Researcher: The target is a Rap1a/Tai family immunity protein from Polynucleobacter.

Target sequence: MKYRLYILASSLYVMATAQAVAQEKIRVPSTQEVISTCKTPSSPESRSFCIGYVTAVYDSYMVSRKPKKVESLICMNQPASTRDEVIADLTKWSDKHPEYAMEPAAGNILRFFSERFPCKKSVKR

Starting minibinder sequence: MSEIEKAMKIIENDEELKDETKAFKKALKKYIAMLKEKEGWSDEELEGFFEGYQQIYISVYLKLKEELKKKKKS

Computed backbone of the complex, before any changes:
Amino acid sequence: MKYRLYILASSLYVMATAQAVAQEKIRVPSTQEVISTCKTPSSPESRSFCIGYVTAVYDSYMVSRKPKKVESLICMNQPASTRDEVIADLTKWSDKHPEYAMEPAAGNILRFFSERFPCKKSVKR
Amino acid sequence: MSEIEKAMKIIENDEELKDETKAFKKALKKYIAMLKEKEGWSDEELEGFFEGYQQIYISVYLKLKEELKKKKKS
């Protein structure tokens, strides 16, 4: 159990490097694809896809770190930003990083979260 | 059947990772219930959330299977 959850956290990071193997059966969307959906959704379903995808990225990271005593890189503070505010910030952040456009979205969403919601006491690492 | 639905059918029948899949489905059901009952999301909105959330779990599942395969060989 604990080992499997620990591998999940490593898998999110390594998933960007193992993209080619998974891509033959199930396509992993690029940052550009997810961000464009978040930015200008064509339907309520597309908007909600964005929210579900981003939520799952965060949940997978937090679950995988729970059995370890390793410091989190993401600290979601209160008072909370709304769901819509976080998505807007994500799209603005992505616009500043066109070099990430073709990379897998999951890794870049984690990168965004760590920059947007940093843990103040973790700066020295 | 969509590619996501085909993949989830396979994943749901995998006894090796059934606890992980059960935990995923439990978390997803909890979100769906909350979004429907407390935020009033439509069926279309709930389907979109469901699809986005599942796509991440499918990627995670594939990685977990790969890691377990390596462990059995070592």
């Amino acid at each position: 159990m604990k080992y499997r959850l620990y591998i999940l956290a490593s898998s999110l990071y390594v998933m960007a490097t193992a993209q080619a193997v998974a891509q033959e059966k199930i396509r992993v969307p690029s940052t550009q694809e997810v961000i464009s959906t978040c930015k200008t959704p064509s339907s309520p379903e597309s908007r909600s896809f964005c929210i579900g995808y981003v939520t799952a990225v965060y949940d997978s990271y937090m679950v995988s770190r729970k059995p370890k005593k390793v410091e989190s890189l993401i600290c979601m503070n209160q008072p909370a930003s709304t769901r819509d505010e976080v998505i807007a910030d994500l799209t603005k952040w992505s616009d500043k990083h066109p070099e990430y456009a073709m990379e897998p979205a999951a890794g870049n969403i984690l990168r965004f979260f760590s920059e947007r919601f940093p843990c103040k006491k973790s700066v020295k690492r | 059947m969509s590619e996501i639905e085909k993949a989830m059918k396979i994943i749901e029948n995998d006894e090796e990772l059934k606890d992980e899949t059960k935990a995923f489905k439990k978390a997803l059901k909890k979100y769906i219930a909350m979004l429907k009952e407390k935020e009033g999301w439509s069926d279309e909105e709930l389907e979109g959330f469901f699809e986005g959330y599942q796509q991440i779990y499918i990627s995670v599942y594939l990685k977990l299977k790969e890691e377990l395969k390596k462990k059995k060989k070592s």

Modeller: All structures and binding effects discussed here are computed, not measured.

Researcher: What does G52Q do to the binder in the first round?

Modeller: It is predicted to weaken binding greatly and is dropped. Binder Gly52, in helix 3, only grazes target Phe49, Gly52 and Tyr53, and with glutamine no reliable bound arrangement emerges. A polar amide may be costly to bury against this largely aromatic patch.

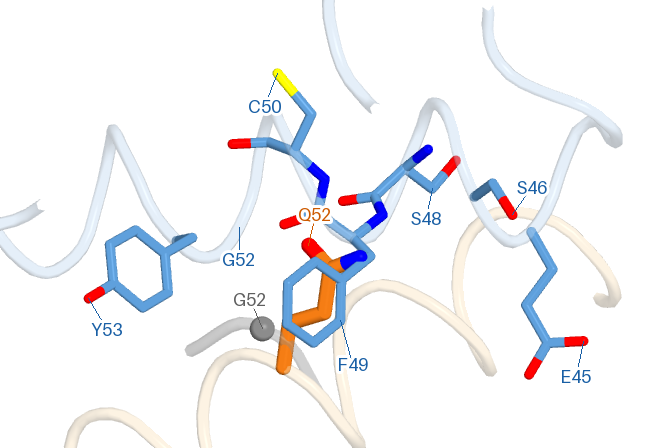
G52Q laid onto the earlier pose, with the old residue gray, the new one orange and target residues, including Phe49, Gly52 and Tyr53, blue. In every panel, a dashed line is a polar contact in that particular model; some don't hold up in repeat predictions, and the text doesn't count them.

Researcher: What about E16P, in a binder loop?

Modeller: Predicted binding is essentially unchanged. Proline restricts the backbone, but neither residue makes lasting contact with the target. The starting sequence remains the best design so far.

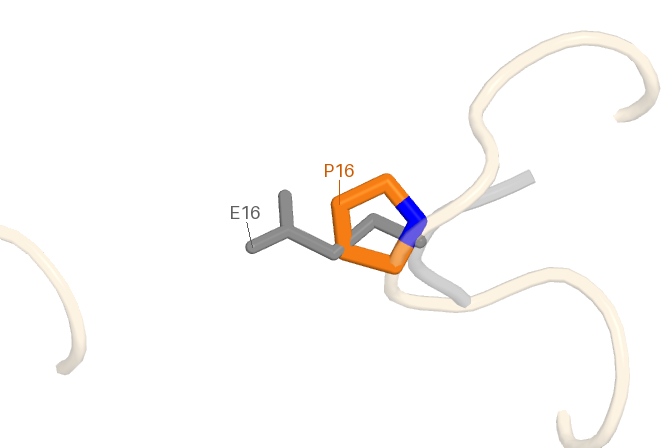
E16P, with the old binder laid onto the new pose and no target residue close enough to draw.

Researcher: And E51K, in helix 3?

Modeller: This mutation is predicted to strengthen binding. Binder Glu51 puts a negative charge near target Glu45, whereas lysine forms a salt bridge with it and still rests against target Phe49. The pose shifts too, but turning repulsion into attraction is the likely benefit. E51K is carried forward.

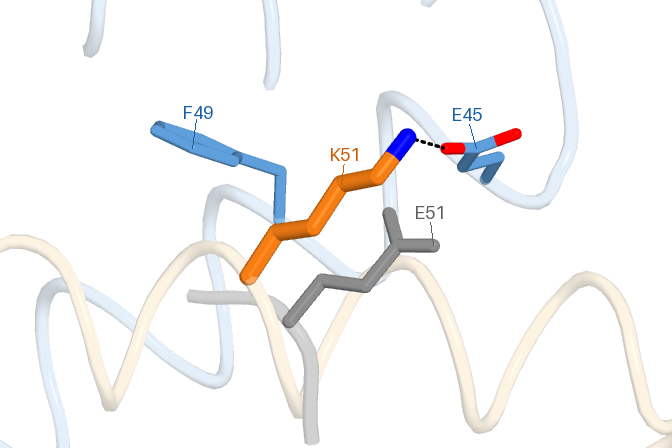
E51K with target Glu45 and Phe49.

Researcher: How do G52S and Q55K fare together in that helix?

Modeller: They score far below the best design so far and are discarded. Beforehand, binder Gly52 skims the aromatic patch and binder Gln55 lies against target Pro29 and Tyr53; afterwards, the binder cannot be placed with confidence. Adding a hydroxyl and a charge near those rings may be unfavorable, but their effects cannot be separated.

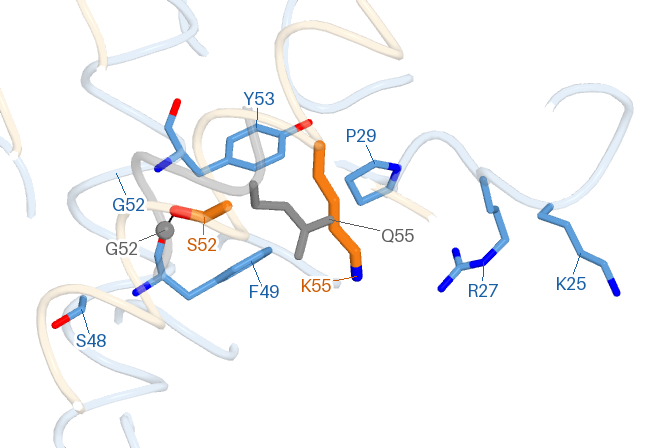
G52S and Q55K with target residues including Pro29, Phe49 and Tyr53.

Researcher: What happens with E47D, also in helix 3?

Modeller: It is predicted to be harmless, without a gain, and is not kept. Binder Glu47 only brushes target Glu45, and the shorter aspartate still leaves a negative charge beside that acid.

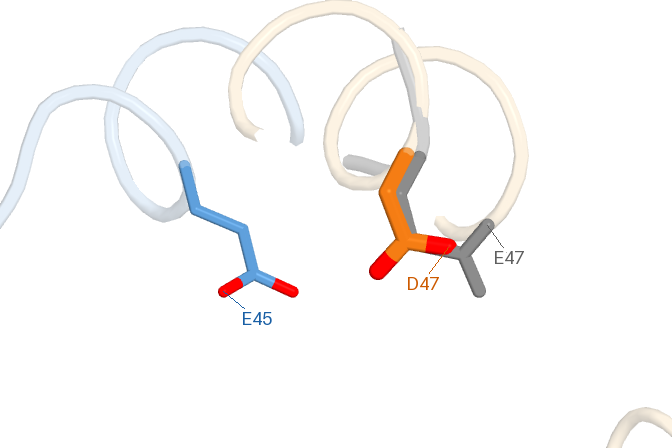
E47D with target Glu45.

Researcher: And I56A, further along the helix?

Modeller: Predicted binding is improved. Binder Ile56 contacts target Tyr53, Ala56 and Val57, while alanine keeps only Tyr53 and Ala56. The pose shifts, and a backbone hydrogen bond between binder Phe49 and target Ser48 disappears. These losses do not explain the gain, though a smaller side chain may let the helix settle more comfortably. I56A joins E51K.

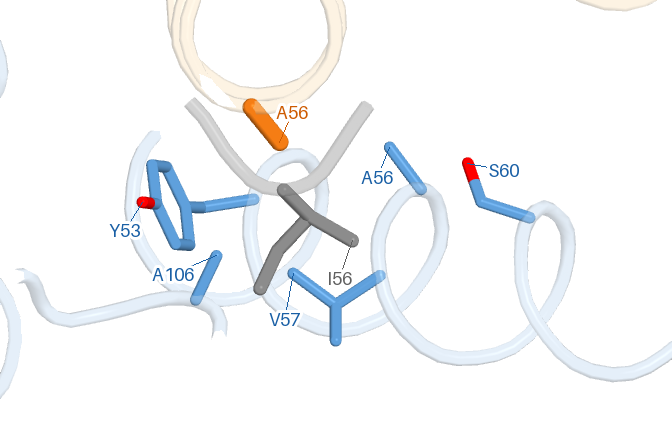
I56A with target residues including Tyr53, Ala56 and Val57.

Researcher: What about K30E in helix 2 with L64M in helix 3?

Modeller: The pair scores about level with the best design so far and is left out. Neither position engages the target consistently before or after, which may be why even a charge reversal matters little.

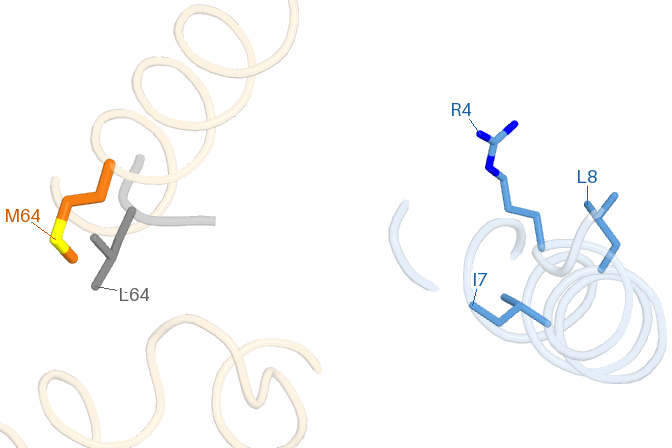
L64M with target Arg4, Ile7 and Leu8.

Researcher: What does E45Q do, early in the binder's helix 3?

Modeller: Predicted binding hardly moves, so the binder retains Glu45 this round. Both residues make a hydrogen bond involving backbone to target Ser48, which apparently does not need the charge.

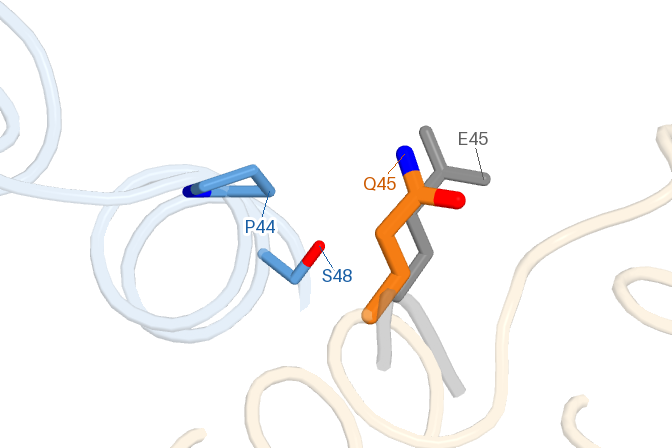
E45Q with target Pro44 and Ser48.

Researcher: And E16Q, back in the loop?

Modeller: It is neutral in silico and is not adopted. Glutamine removes a charge but, like glutamate, finds no stable partner on the target.

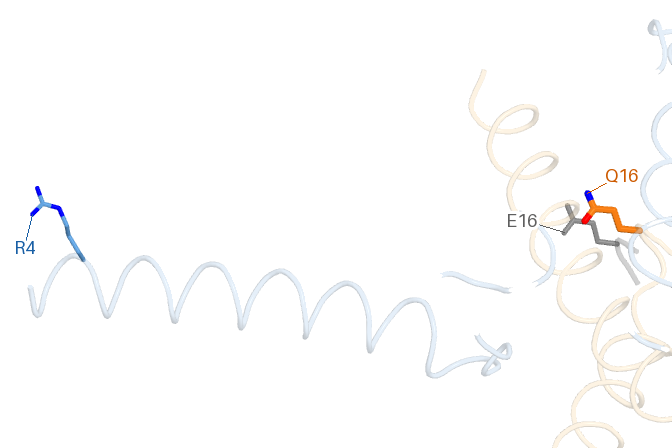
E16Q with target Arg4.

Researcher: How about E16A?

Modeller: Predicted binding is again about the same, and binder Glu16 stays. Alanine makes no persistent contact either, suggesting that side-chain chemistry at this loop position matters little to the interface.

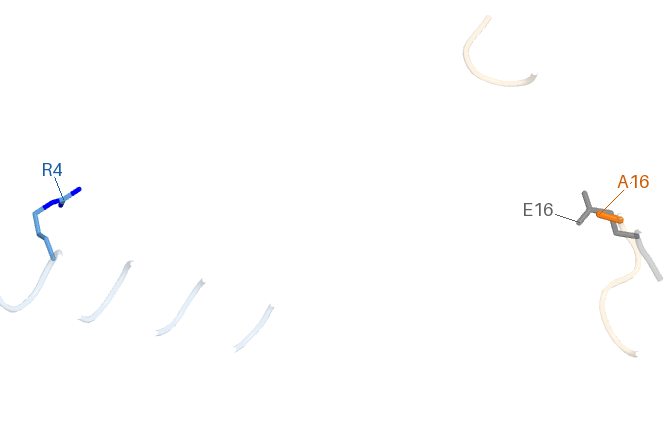
E16A with target Arg4.

Researcher: What comes of pairing G52L with Q55L?

Modeller: They roughly match the best design so far in silico and are not retained. Binder Leu52 sits against target Phe49, Gly52 and Tyr53, which glycine only grazes. Binder Leu55 preserves glutamine's contacts with target Pro29 and Tyr53 but loses target Phe49.

The pose shifts: binder Glu16, Asp19 and Glu20 reach target Lys68, Pro67 and Ser64 respectively, while binder Tyr31 loses its hold on target Thr55 and Asp59. Gains and losses may cancel. Bulk can thus fit at binder position 52, so polarity may explain the earlier setbacks, although the accompanying mutations differ.

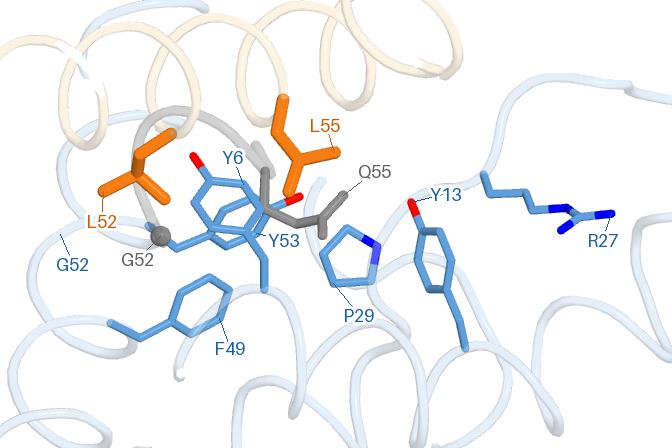
G52L and Q55L with target residues including Pro29, Phe49, Gly52 and Tyr53.

Researcher: And K71V, near the end of helix 3?

Modeller: It is predicted to be neither helpful nor harmful and is set aside. Neither residue settles against the target, so valine's nonpolar surface has no evident partner there.

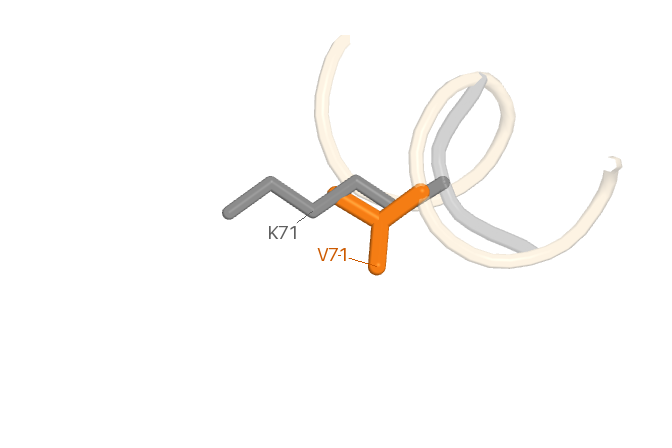
K71V, with the old binder laid onto the new pose and no target residue near enough to show.

Researcher: What about E67K in the same helix?

Modeller: Predicted binding is effectively unchanged, so binder Glu67 remains. Unlike E51K, this charge reversal has no steady target neighbor before or after.

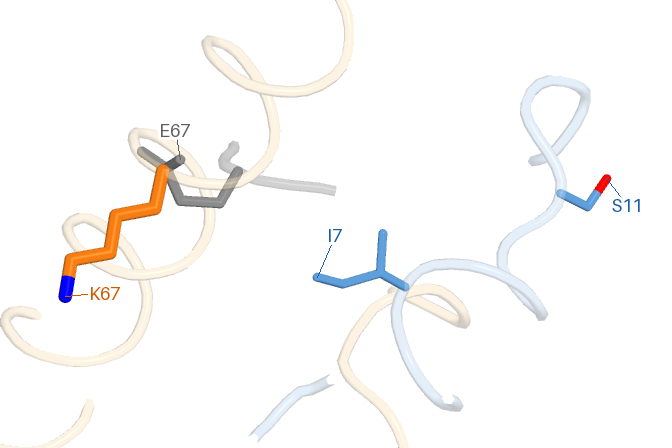
E67K with target Ile7 and Ser11.

Researcher: How does F24L in helix 2 do together with E45Q?

Modeller: The pair outperforms the best design so far in silico, and both are carried forward. Binder Phe24 has no lasting target contact, but leucine nestles against target Asp59, Ser60 and Val63. Binder Gln45 keeps the hydrogen bond to target Ser48 and adds contact with target Pro44, which binder Glu44 loses. In the shifted pose, binder Glu20 and Ala23 also meet target Val63, and binder Gln55 hydrogen-bonds to the backbone of target Arg27.

Since E45Q alone is neutral, F24L probably drives the gain, though the two may cooperate. Leucine may fit this helical surface better than a rigid ring does.

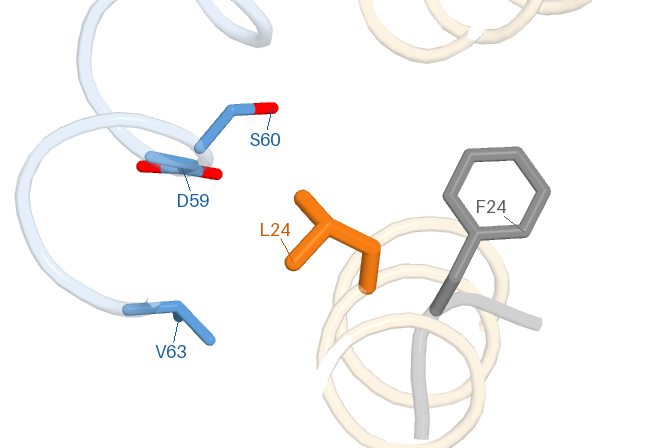
F24L with target Asp59, Ser60 and Val63.

Researcher: What does S59D do in helix 3?

Modeller: It leaves predicted binding much as it is and is not kept. Aspartate retains serine's contact with target Val28 and adds packing and a hydrogen bond with target Tyr53. Binder Glu3 and Ile10 reach target Ile26 and Val21 respectively. However, binder Glu3 also nears the like-charged target Glu24, and binder Gln55 loses its bond to target Arg27, plausibly offsetting the gains.

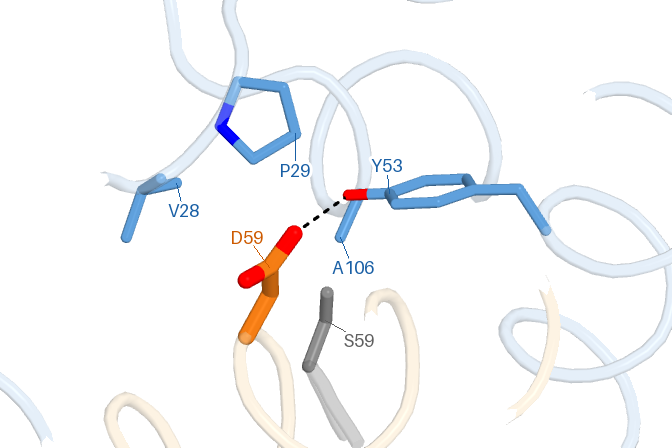
S59D with target Val28, Pro29, Tyr53 and Ala106.

Researcher: And I10M, in helix 1?

Modeller: It scores on a par with the best design so far, which stands. Methionine reaches target Ile26, whereas isoleucine has no steady contact. A touch on this target loop may be too peripheral to matter.

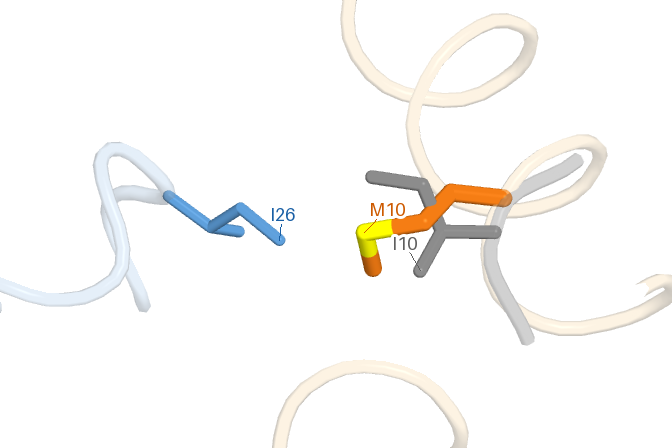
I10M with target Ile26.

Researcher: What about Y53K with L64M, both in helix 3?

Modeller: Predicted binding is sharply reduced, and the pair is rejected. Binder Tyr53 covers target Gly52, Thr55 and Ala56 and hydrogen-bonds to target Asp59. Lysine still touches target Gly52 and Ala56, with a hydrogen bond to target Thr55 and a salt bridge to target Asp59. Binder Met64 loses leucine's contact with target Ser64.

As the pose shifts, binder Tyr57 and Ile58 gain target Ala56 and Ile26 respectively, but binder Phe49 loses target Thr55, and binder Gln55 loses target Arg27 and Pro29. A salt bridge may be a poor substitute for a broad aromatic ring, though this round alone cannot separate the mutations.

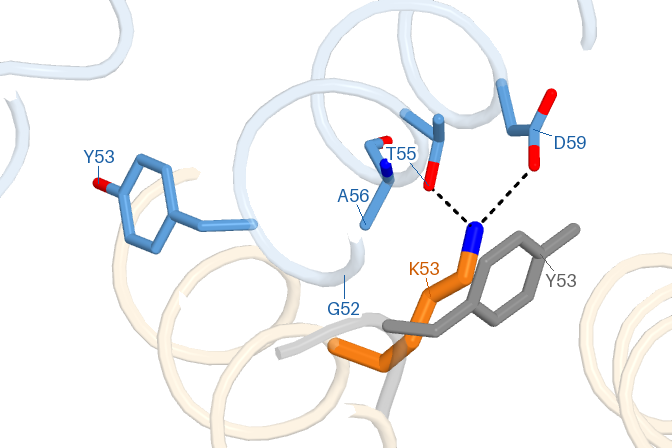
Y53K with target residues including Gly52, Thr55, Ala56 and Asp59.

Researcher: How does Y31H fare in helix 2?

Modeller: It is predicted to be harmless but brings no advance, so binder Tyr31 stays. Histidine's smaller polar ring preserves the contact with target Thr55 and the hydrogen bond to target Asp59, which may be enough despite less packing. The pose moves, with binder Ile10 meeting target Ala20 while binder Ser59 and Leu64 leave target Val28 and Ser64.

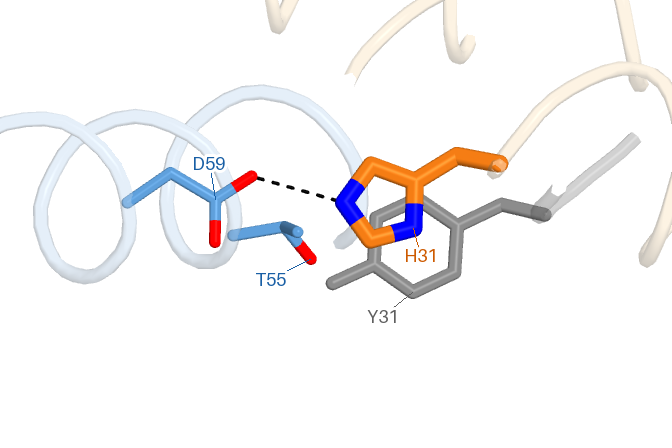
Y31H with target Thr55 and Asp59.

Researcher: And L64M by itself?

Modeller: Predicted binding is about unchanged, and the mutation is not adopted. Leucine and methionine, both nonpolar and similar in size, each lean on target Ser64. This points to Y53K as the main cause of the earlier pair's large loss.

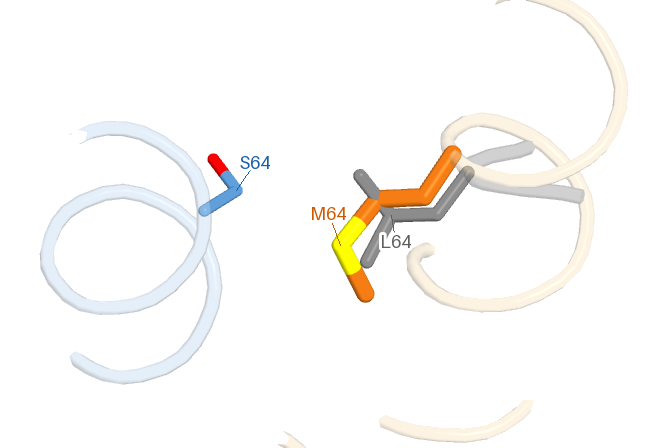
L64M with target Ser64.

Researcher: Which design is best overall?

Modeller: The one carrying F24L, E45Q, E51K and I56A. It scores far above the starting design in silico, and its interface is predicted with confidence.

Final sequence: MSEIEKAMKIIENDEELKDETKALKKALKKYIAMLKEKEGWSDEQLEGFFKGYQQAYISVYLKLKEELKKKKKS

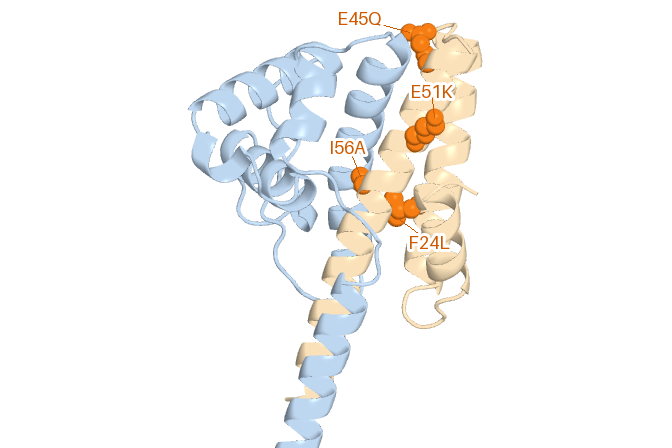
The whole final complex, with the target pale blue, the binder pale orange and side chains that differ from the start as orange spheres.

Researcher: What does this target want from a binder?

Modeller: The predictions favor helix 3 lying along the target's helical face, with aromatic binder Phe49 and Tyr53 over target Gly52 and Thr55. They prefer a positive charge at binder position 51, opposite target Glu45, and small alanine over isoleucine at binder position 56. Binder Gln55 links the target's aromatic patch to its loop at Arg27 and Pro29.

On helix 2, they favor binder Leu24 against target Val63, modelled alongside binder Gln45 in helix 3, and accept either tyrosine or histidine at binder position 31 to hydrogen-bond with target Asp59. Binder Glu39 pairs with target Arg83, and binder Trp41 rests on target Ser48 and Ile51, although no mutation probes them or binder Phe49.

The predictions argue against an acid at binder position 51, lysine in place of binder Tyr53, and probably polar replacements for binder Gly52. Changes at binder positions 16, 30, 67 and 71 offer little, and an added contact does not by itself mean stronger predicted binding.